Client: The target is acetolactate synthase from Pasteurellaceae, or possibly one domain of it. The site mixes greasy side chains, charges and backbone polar groups, so a binder has to cover the first without stranding the others away from water. How does an 89-residue minibinder manage that?

The target sequence: MKNYQISISAQWRPETLERILRVVRHRGFVAVDLQSRLENQQVKMELTVQSERALSLLTNQLTKLYGVTDVSVISDEN

The starting binder: MSFKEIYEKILNAARKFFNEILKAKKEKSADYLFKAFALQVSEEQVEFVEEKSKELEKKFGGIEIEAYPYELDGKLRVIIILNGKVKDN

Modelled complex:
Amino acid sequence: MKNYQISISAQWRPETLERILRVVRHRGFVAVDLQSRLENQQVKMELTVQSERALSLLTNQLTKLYGVTDVSVISDEN
Amino acid sequence: MSFKEIYEKILNAARKFFNEILKAKKEKSADYLFKAFALQVSEEQVEFVEEKSKELEKKFGGIEIEAYPYELDGKLRVIIILNGKVKDN
Repeated sequence: MKNYQISISAQWRPETLERILRVVRHRGFVAVDLQSRLENQQVKMELTVQSERALSLLTNQLTKLYGVTDVSVISDEN
Repeated sequence: MSFKEIYEKILNAARKFFNEILKAKKEKSADYLFKAFALQVSEEQVEFVEEKSKELEKKFGGIEIEAYPYELDGKLRVIIILNGKVKDN
């Protein structure tokens, strides 16, 4: 069981959050925590997910969502 | 987790989020804020979570609280989504 922190940048639409969380669930990840901030029609999300599955199964699908401009894995360690 | 413990977790999250909305309005630092977390629940607790989320939405005016049940790896959960408008227009 592994926890991952990811950052998602997207153009805001009313359905953006729901679609991201739906992908998270459909790919077999648990959304443990999410914080987001919307400014000027752009949203930045910091999402913590948990799963035994490879993270690329999630991030590859997130990058395909309409309006998503960046998906990054957050790492502060060498 | 007991029904009481579930209610208290949602209440605490809603209160904290409401205060974050008020702070963001004062600072004019965002247009919207969002927060989400998951609770593991029993089948009998799903409707309770949905009902209490709507109750707390009314209590903390200006925020929306949504609850979505799902099952993963044999464990039933509800995702609680808190969202709120910081700037009007």

Consultant: Comparing variants helps. Every structure and outcome here is inferred from a prediction, and none is measured. Each substitution is made in the working design, meaning the best so far. At first that is the starting binder, which has no reliable predicted placement on the target.

Client: Is binder aspartate 31 to asparagine a gain-of-affinity substitution?

Consultant: No, it reduces predicted affinity. It removes a negative charge from the binder's first strand while keeping nearly the same shape. Neither version docks convincingly, so contacts cannot explain the loss.

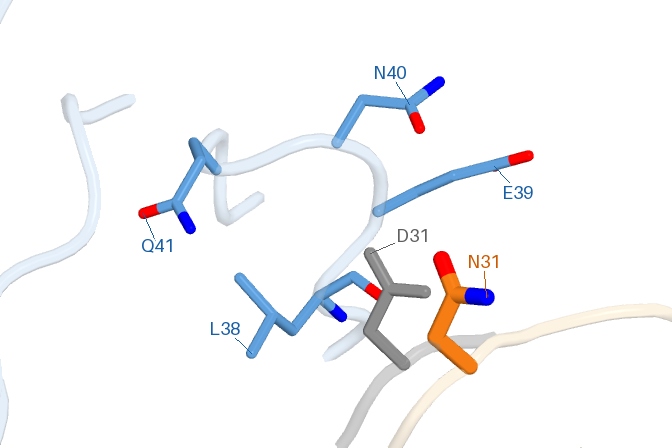
Aspartate 31 to asparagine, with the old side chain gray, the new one orange, and target Leu38, Glu39, Asn40 and Gln41 blue. In every panel, a dashed line is a polar contact in that particular model; a bond that most other predictions lack is treated as absent in the text.

Client: Good or bad for binding: leucine 72 to phenylalanine?

Consultant: Bad, by prediction. This second-strand position stays hydrophobic but takes a larger, rigid ring. The placement remains uncertain, so I cannot say what the ring meets.

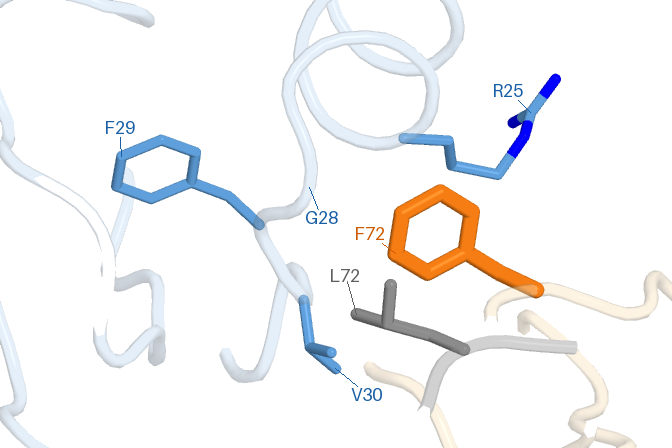
Leucine 72 to phenylalanine, with target Arg25, Gly28, Phe29 and Val30.

Client: Assess whether the aspartate 31 to phenylalanine design is likely to gain or lose affinity.

Consultant: It is expected to lose affinity. Trading a small acid for an aromatic ring leaves the binder without a dependable pose, and the starting sequence remains the working design.

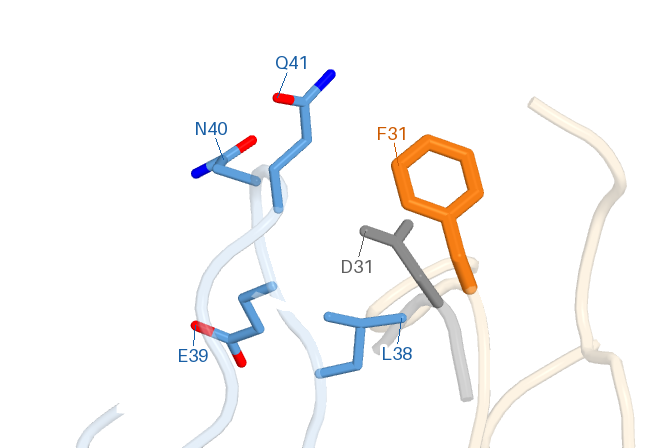
Aspartate 31 to phenylalanine, with target Leu38 through Gln41.

Client: Briefly: alanine 36 to asparagine and binding?

Consultant: It impairs predicted binding. A first-strand methyl group becomes a larger amide that needs hydrogen-bond partners. That could be costly in greasy surroundings, but neither pose is trustworthy enough to tell.

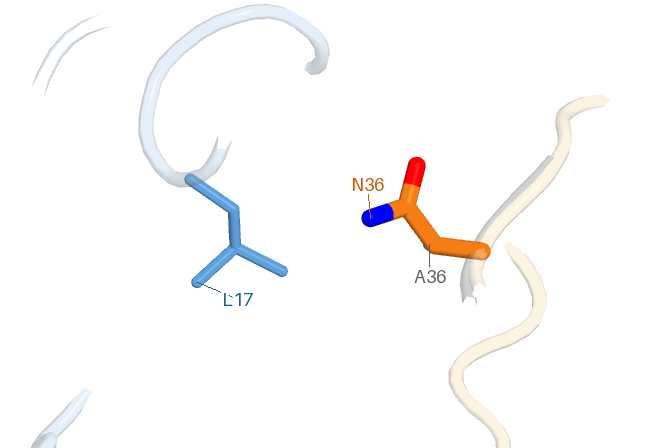
Alanine 36 to asparagine near target Leu17, with the old binder laid onto the new pose.

Client: Is aspartate 31 to leucine tolerated without loss of affinity?

Consultant: No, modelled affinity drops, and docking is still unresolved. An amide, an aromatic and an aliphatic side chain all fall short of Asp31. That suggests its charge is useful, though no contact shows how.

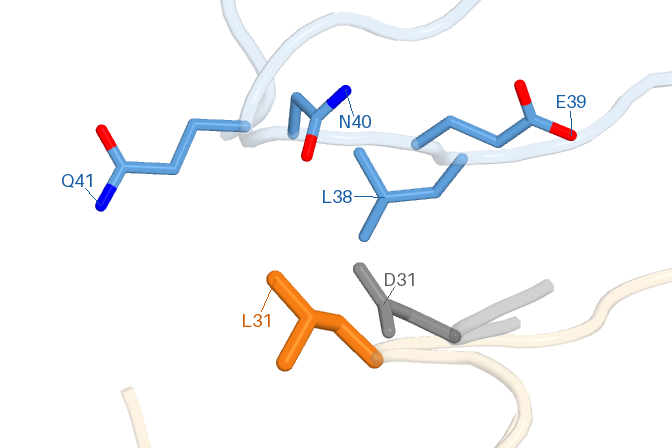
Aspartate 31 to leucine, with target Leu38 through Gln41.

Client: Does phenylalanine 34 to glycine gain affinity?

Consultant: Yes, predicted affinity improves, and this becomes the working design. The binder now takes a definite pose, with Gly34 in its first strand hydrogen bonding through its backbone to target Ser36, including a backbone-to-backbone bond. Such bonds are how neighboring strands pair. Plausibly the bulky ring keeps the two strands apart, and removing it lets them meet.

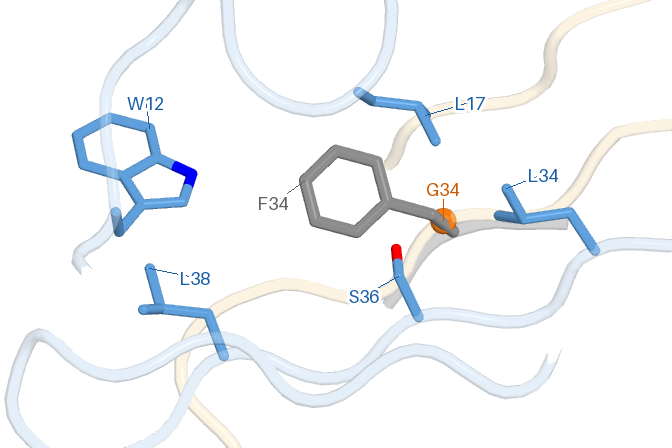
Phenylalanine 34 to glycine, with target Trp12, Leu17, Leu34, Ser36 and Leu38.

Client: Good or bad for binding: tyrosine 68 to glutamate?

Consultant: Good, with a large predicted gain. Tyr68, on the binder's second strand, only grazes target Glu18, whereas Glu68 forms a salt bridge with Arg25 on the target's helix. The charge pair probably outweighs the accompanying loss of contact between binder Ile79 and target Leu21. Glu68 joins Gly34 in the working design.

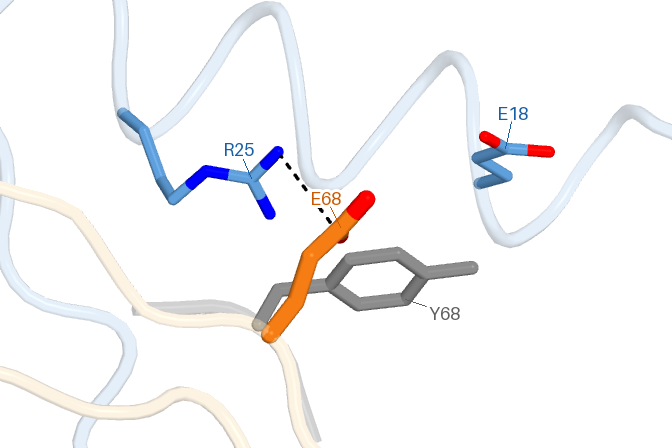
Tyrosine 68 to glutamate, with target Glu18 and Arg25.

Client: Is the tyrosine 32 to glutamine design likely to gain or lose affinity?

Consultant: Likely to gain, the prediction says, so Gln32 is carried forward. Both residues lie against target Leu38 and share a backbone hydrogen bond with it, so the contacts alone do not explain the gain. A slimmer, flexible side chain may fit this part of the first strand more easily than a ring.

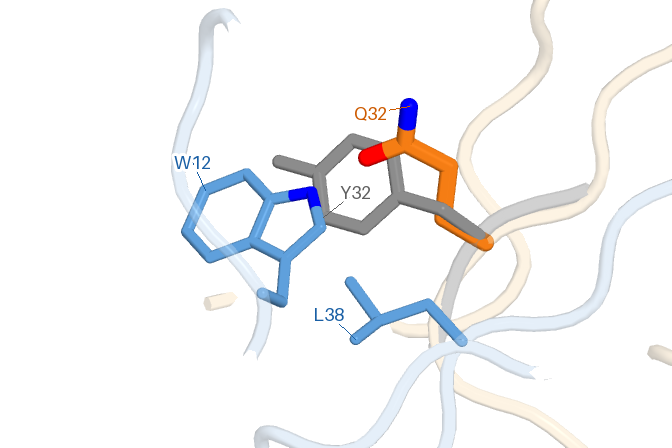
Tyrosine 32 to glutamine, with target Trp12 and Leu38.

Client: Briefly: alanine 13 to serine and binding?

Consultant: No appreciable predicted effect. The position is in the binder's first helix, and neither residue keeps in contact with the target, so the added hydroxyl has no evident partner there. Ala13 stays.

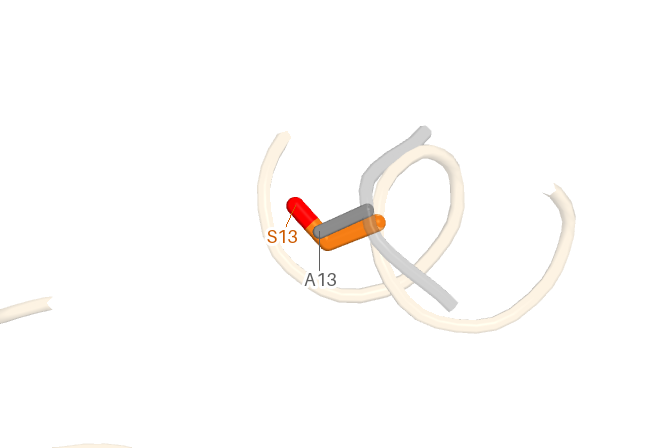
Alanine 13 to serine, with no target residue close enough to draw.

Client: Is phenylalanine 37 to threonine tolerated?

Consultant: No, computed affinity falls. Phe37, in the first strand, only brushes target Ala31 and Val32. Threonine adds a hydrogen bond to the Val32 backbone, and binder Ile79 regains target Leu21, yet the design is worse. The ring may contribute something these contacts miss, such as support for the binder's own fold.

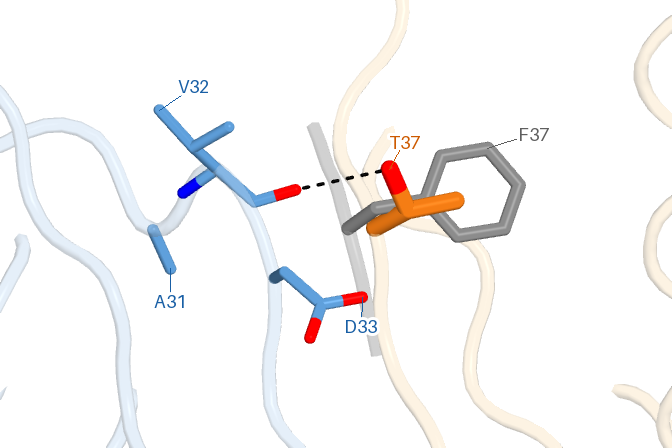
Phenylalanine 37 to threonine, with target Ala31, Val32 and Asp33.

Client: Is glutamine 32 to alanine a gain-of-affinity substitution?

Consultant: No, predicted affinity is essentially unchanged. Alanine preserves both the backbone bond and the packing with target Leu38, which suggests that glutamine's amide is dispensable. The working design keeps Gln32.

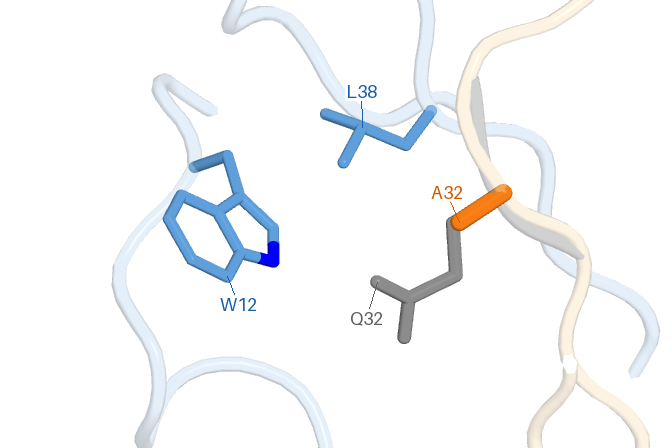
Glutamine 32 to alanine, with target Trp12 and Leu38.

Client: Good or bad for binding: aspartate 73 to threonine?

Consultant: Bad, and the predicted loss is large. Asp73, in a binder loop, forms a salt bridge with target Arg53. Short, neutral threonine finds no lasting partner, and binder Ala36 also loses its contact with target Leu21. I infer that releasing this loop disturbs the fit more widely.

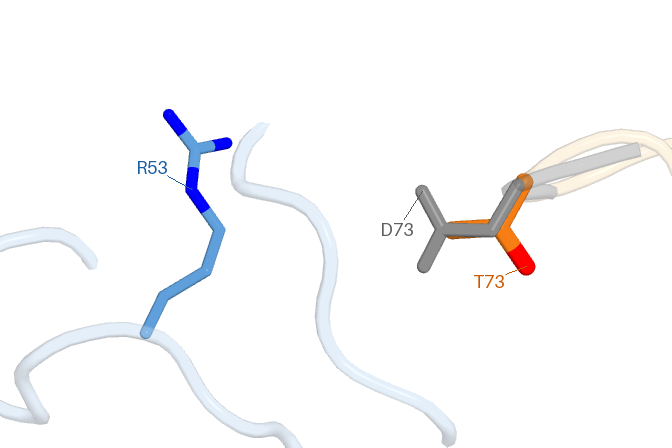
Aspartate 73 to threonine, with target Arg53.

Client: Assess glycine 34 to asparagine: a likely gain or loss?

Consultant: Likely neither; predicted affinity holds. Asn34 retains the backbone pairing with target Ser36 and also rests against target Leu17. The position evidently has room for a modest side chain, so glycine's benefit probably comes from shedding the ring. With nothing gained, Gly34 stays.

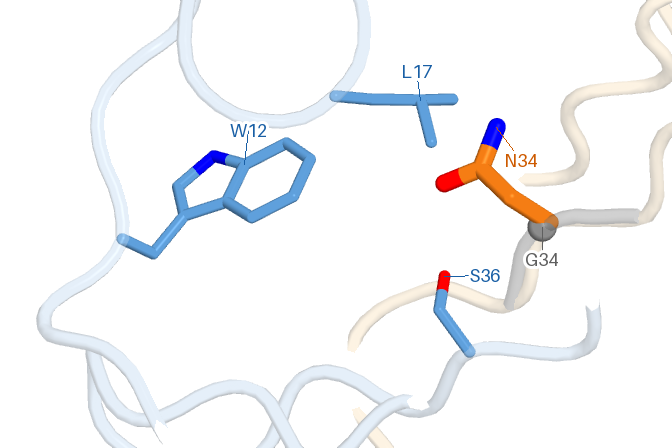
Glycine 34 to asparagine, with target Trp12, Leu17 and Ser36.

Client: Briefly: phenylalanine 37 to leucine and binding?

Consultant: It impairs modelled binding. Leucine makes the same glancing contacts with target Ala31 and Val32, so these offer no explanation. Since threonine also loses, the ring's size or shape may matter beyond simple greasiness.

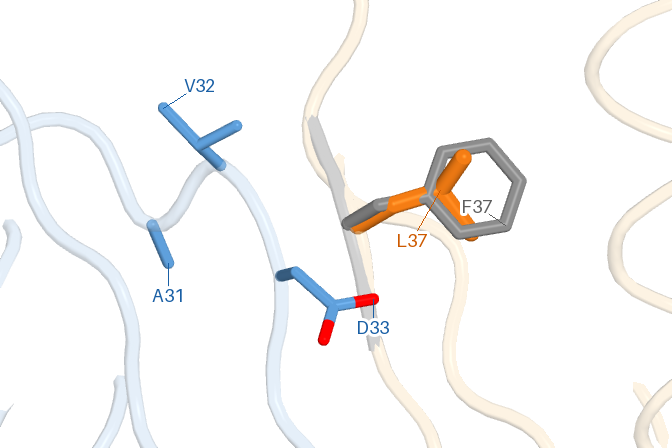
Phenylalanine 37 to leucine, with target Ala31, Val32 and Asp33.

Client: Is aspartate 73 to glutamine tolerated without loss of affinity?

Consultant: Yes, with predicted affinity about the same. The salt bridge to target Arg53 goes, but glutamine hydrogen bonds to the backbone of target Gly28. Set beside threonine, this suggests the loop needs a polar attachment, which need not be charged. The working design retains Asp73.

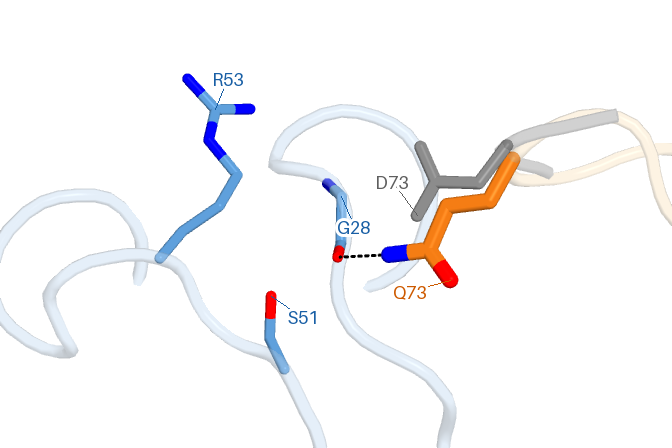
Aspartate 73 to glutamine, with target Gly28, Ser51 and Arg53.

Client: Does glutamine 32 to phenylalanine gain affinity?

Consultant: No, it sharply reduces predicted affinity. Phenylalanine keeps both interactions with target Leu38 and adds packing against target Trp12. That sounds attractive, but both aromatic residues tried here trail glutamine, while alanine matches it. A ring may crowd the paired strands, making the extra contact a poor bargain.

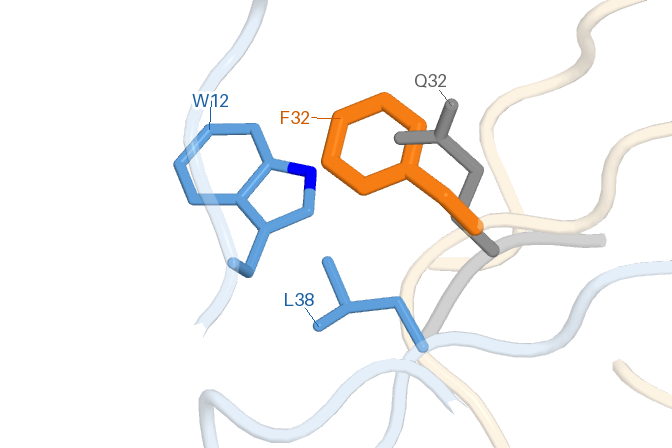
Glutamine 32 to phenylalanine, with target Trp12 and Leu38.

Client: Good or bad for binding: alanine 38 to leucine?

Consultant: Very bad, by prediction. Binder Ala38, in the first strand, makes a backbone-to-backbone hydrogen bond with target Ala31. Leucine touches that residue but loses the bond. Binder Ala36 and Ile81 also leave target Leu21, and binder Leu72 leaves target Gly28, although binder Ile79 picks up Leu21. The larger side chain seems to lever the surfaces out of alignment.

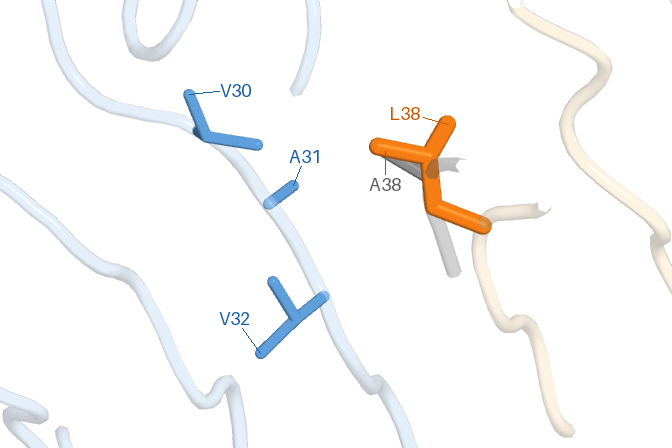
Alanine 38 to leucine, with target Val30, Ala31 and Val32.

Client: Is the alanine 30 to methionine design likely to gain or lose affinity?

Consultant: It is expected to lose affinity. Either residue in this binder loop sits against target Arg37, but with methionine the neighboring binder Ser29 loses its hydrogen bonds to that arginine. The longer side chain may displace the loop or the arginine, so Ala30 stays.

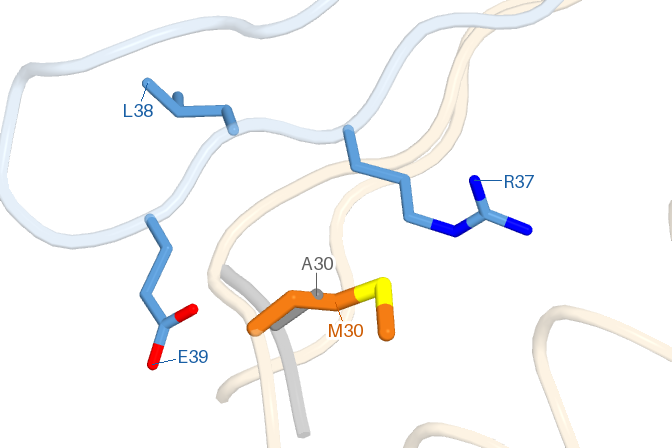
Alanine 30 to methionine, with target Arg37, Leu38 and Glu39.

Client: Which design comes out best overall?

Consultant: The one combining phenylalanine 34 to glycine, tyrosine 68 to glutamate and tyrosine 32 to glutamine. Its predicted binding is far better than the starting binder's, and its interface is modelled with confidence.

Its sequence: MSFKEIYEKILNAARKFFNEILKAKKEKSADQLGKAFALQVSEEQVEFVEEKSKELEKKFGGIEIEAEPYELDGKLRVIIILNGKVKDN

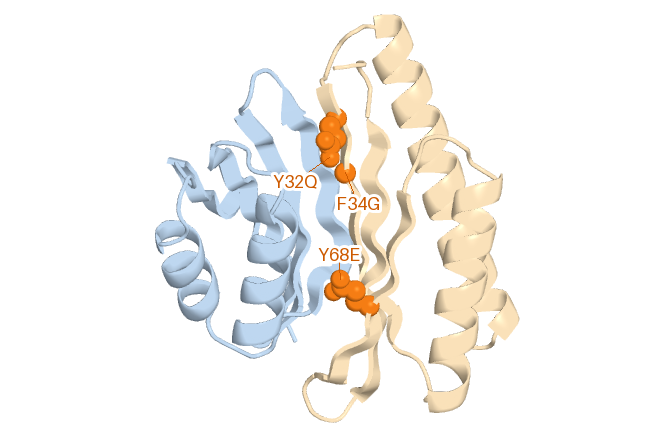
The final complex, with the target pale blue, the binder pale orange, and side chains that differ from the start as orange spheres.

Client: So what does this target want from a binder?

Consultant: The predictions favor a strand that can lie close against the target's own. Binder Asp31 and Gln32 pair through their backbones with target Leu38, Gly34 with target Ser36, Ala36 with target Leu34, and Ala38 with target Ala31. Along that binder strand they favor glutamine or alanine at 32, glycine or asparagine at 34, phenylalanine at 37 and alanine at 38. Asp31 and Ala36 are also preferred, though those comparisons rest on uncertain poses.

Around the strand, they favor polar partners for the target's charges: glutamate at 68 for target Arg25, and aspartate at 73 for target Arg53, or glutamine there reaching target Gly28. Alanine at 30 lets binder Ser29 hold target Arg37. Binder Lys35 pairs with target Asp33, while binder Tyr70 and Ile81 cover target Arg25 and Leu21 respectively, but no substitution tests those three. Binder Leu72 lies against target Gly28.

They disfavor aromatic rings at binder positions 32 and 34, added bulk at 30, 38 and perhaps 72, and a residue at 73 that finds no partner. Above all, they disfavor gaining a side-chain contact at the cost of the backbone pairing.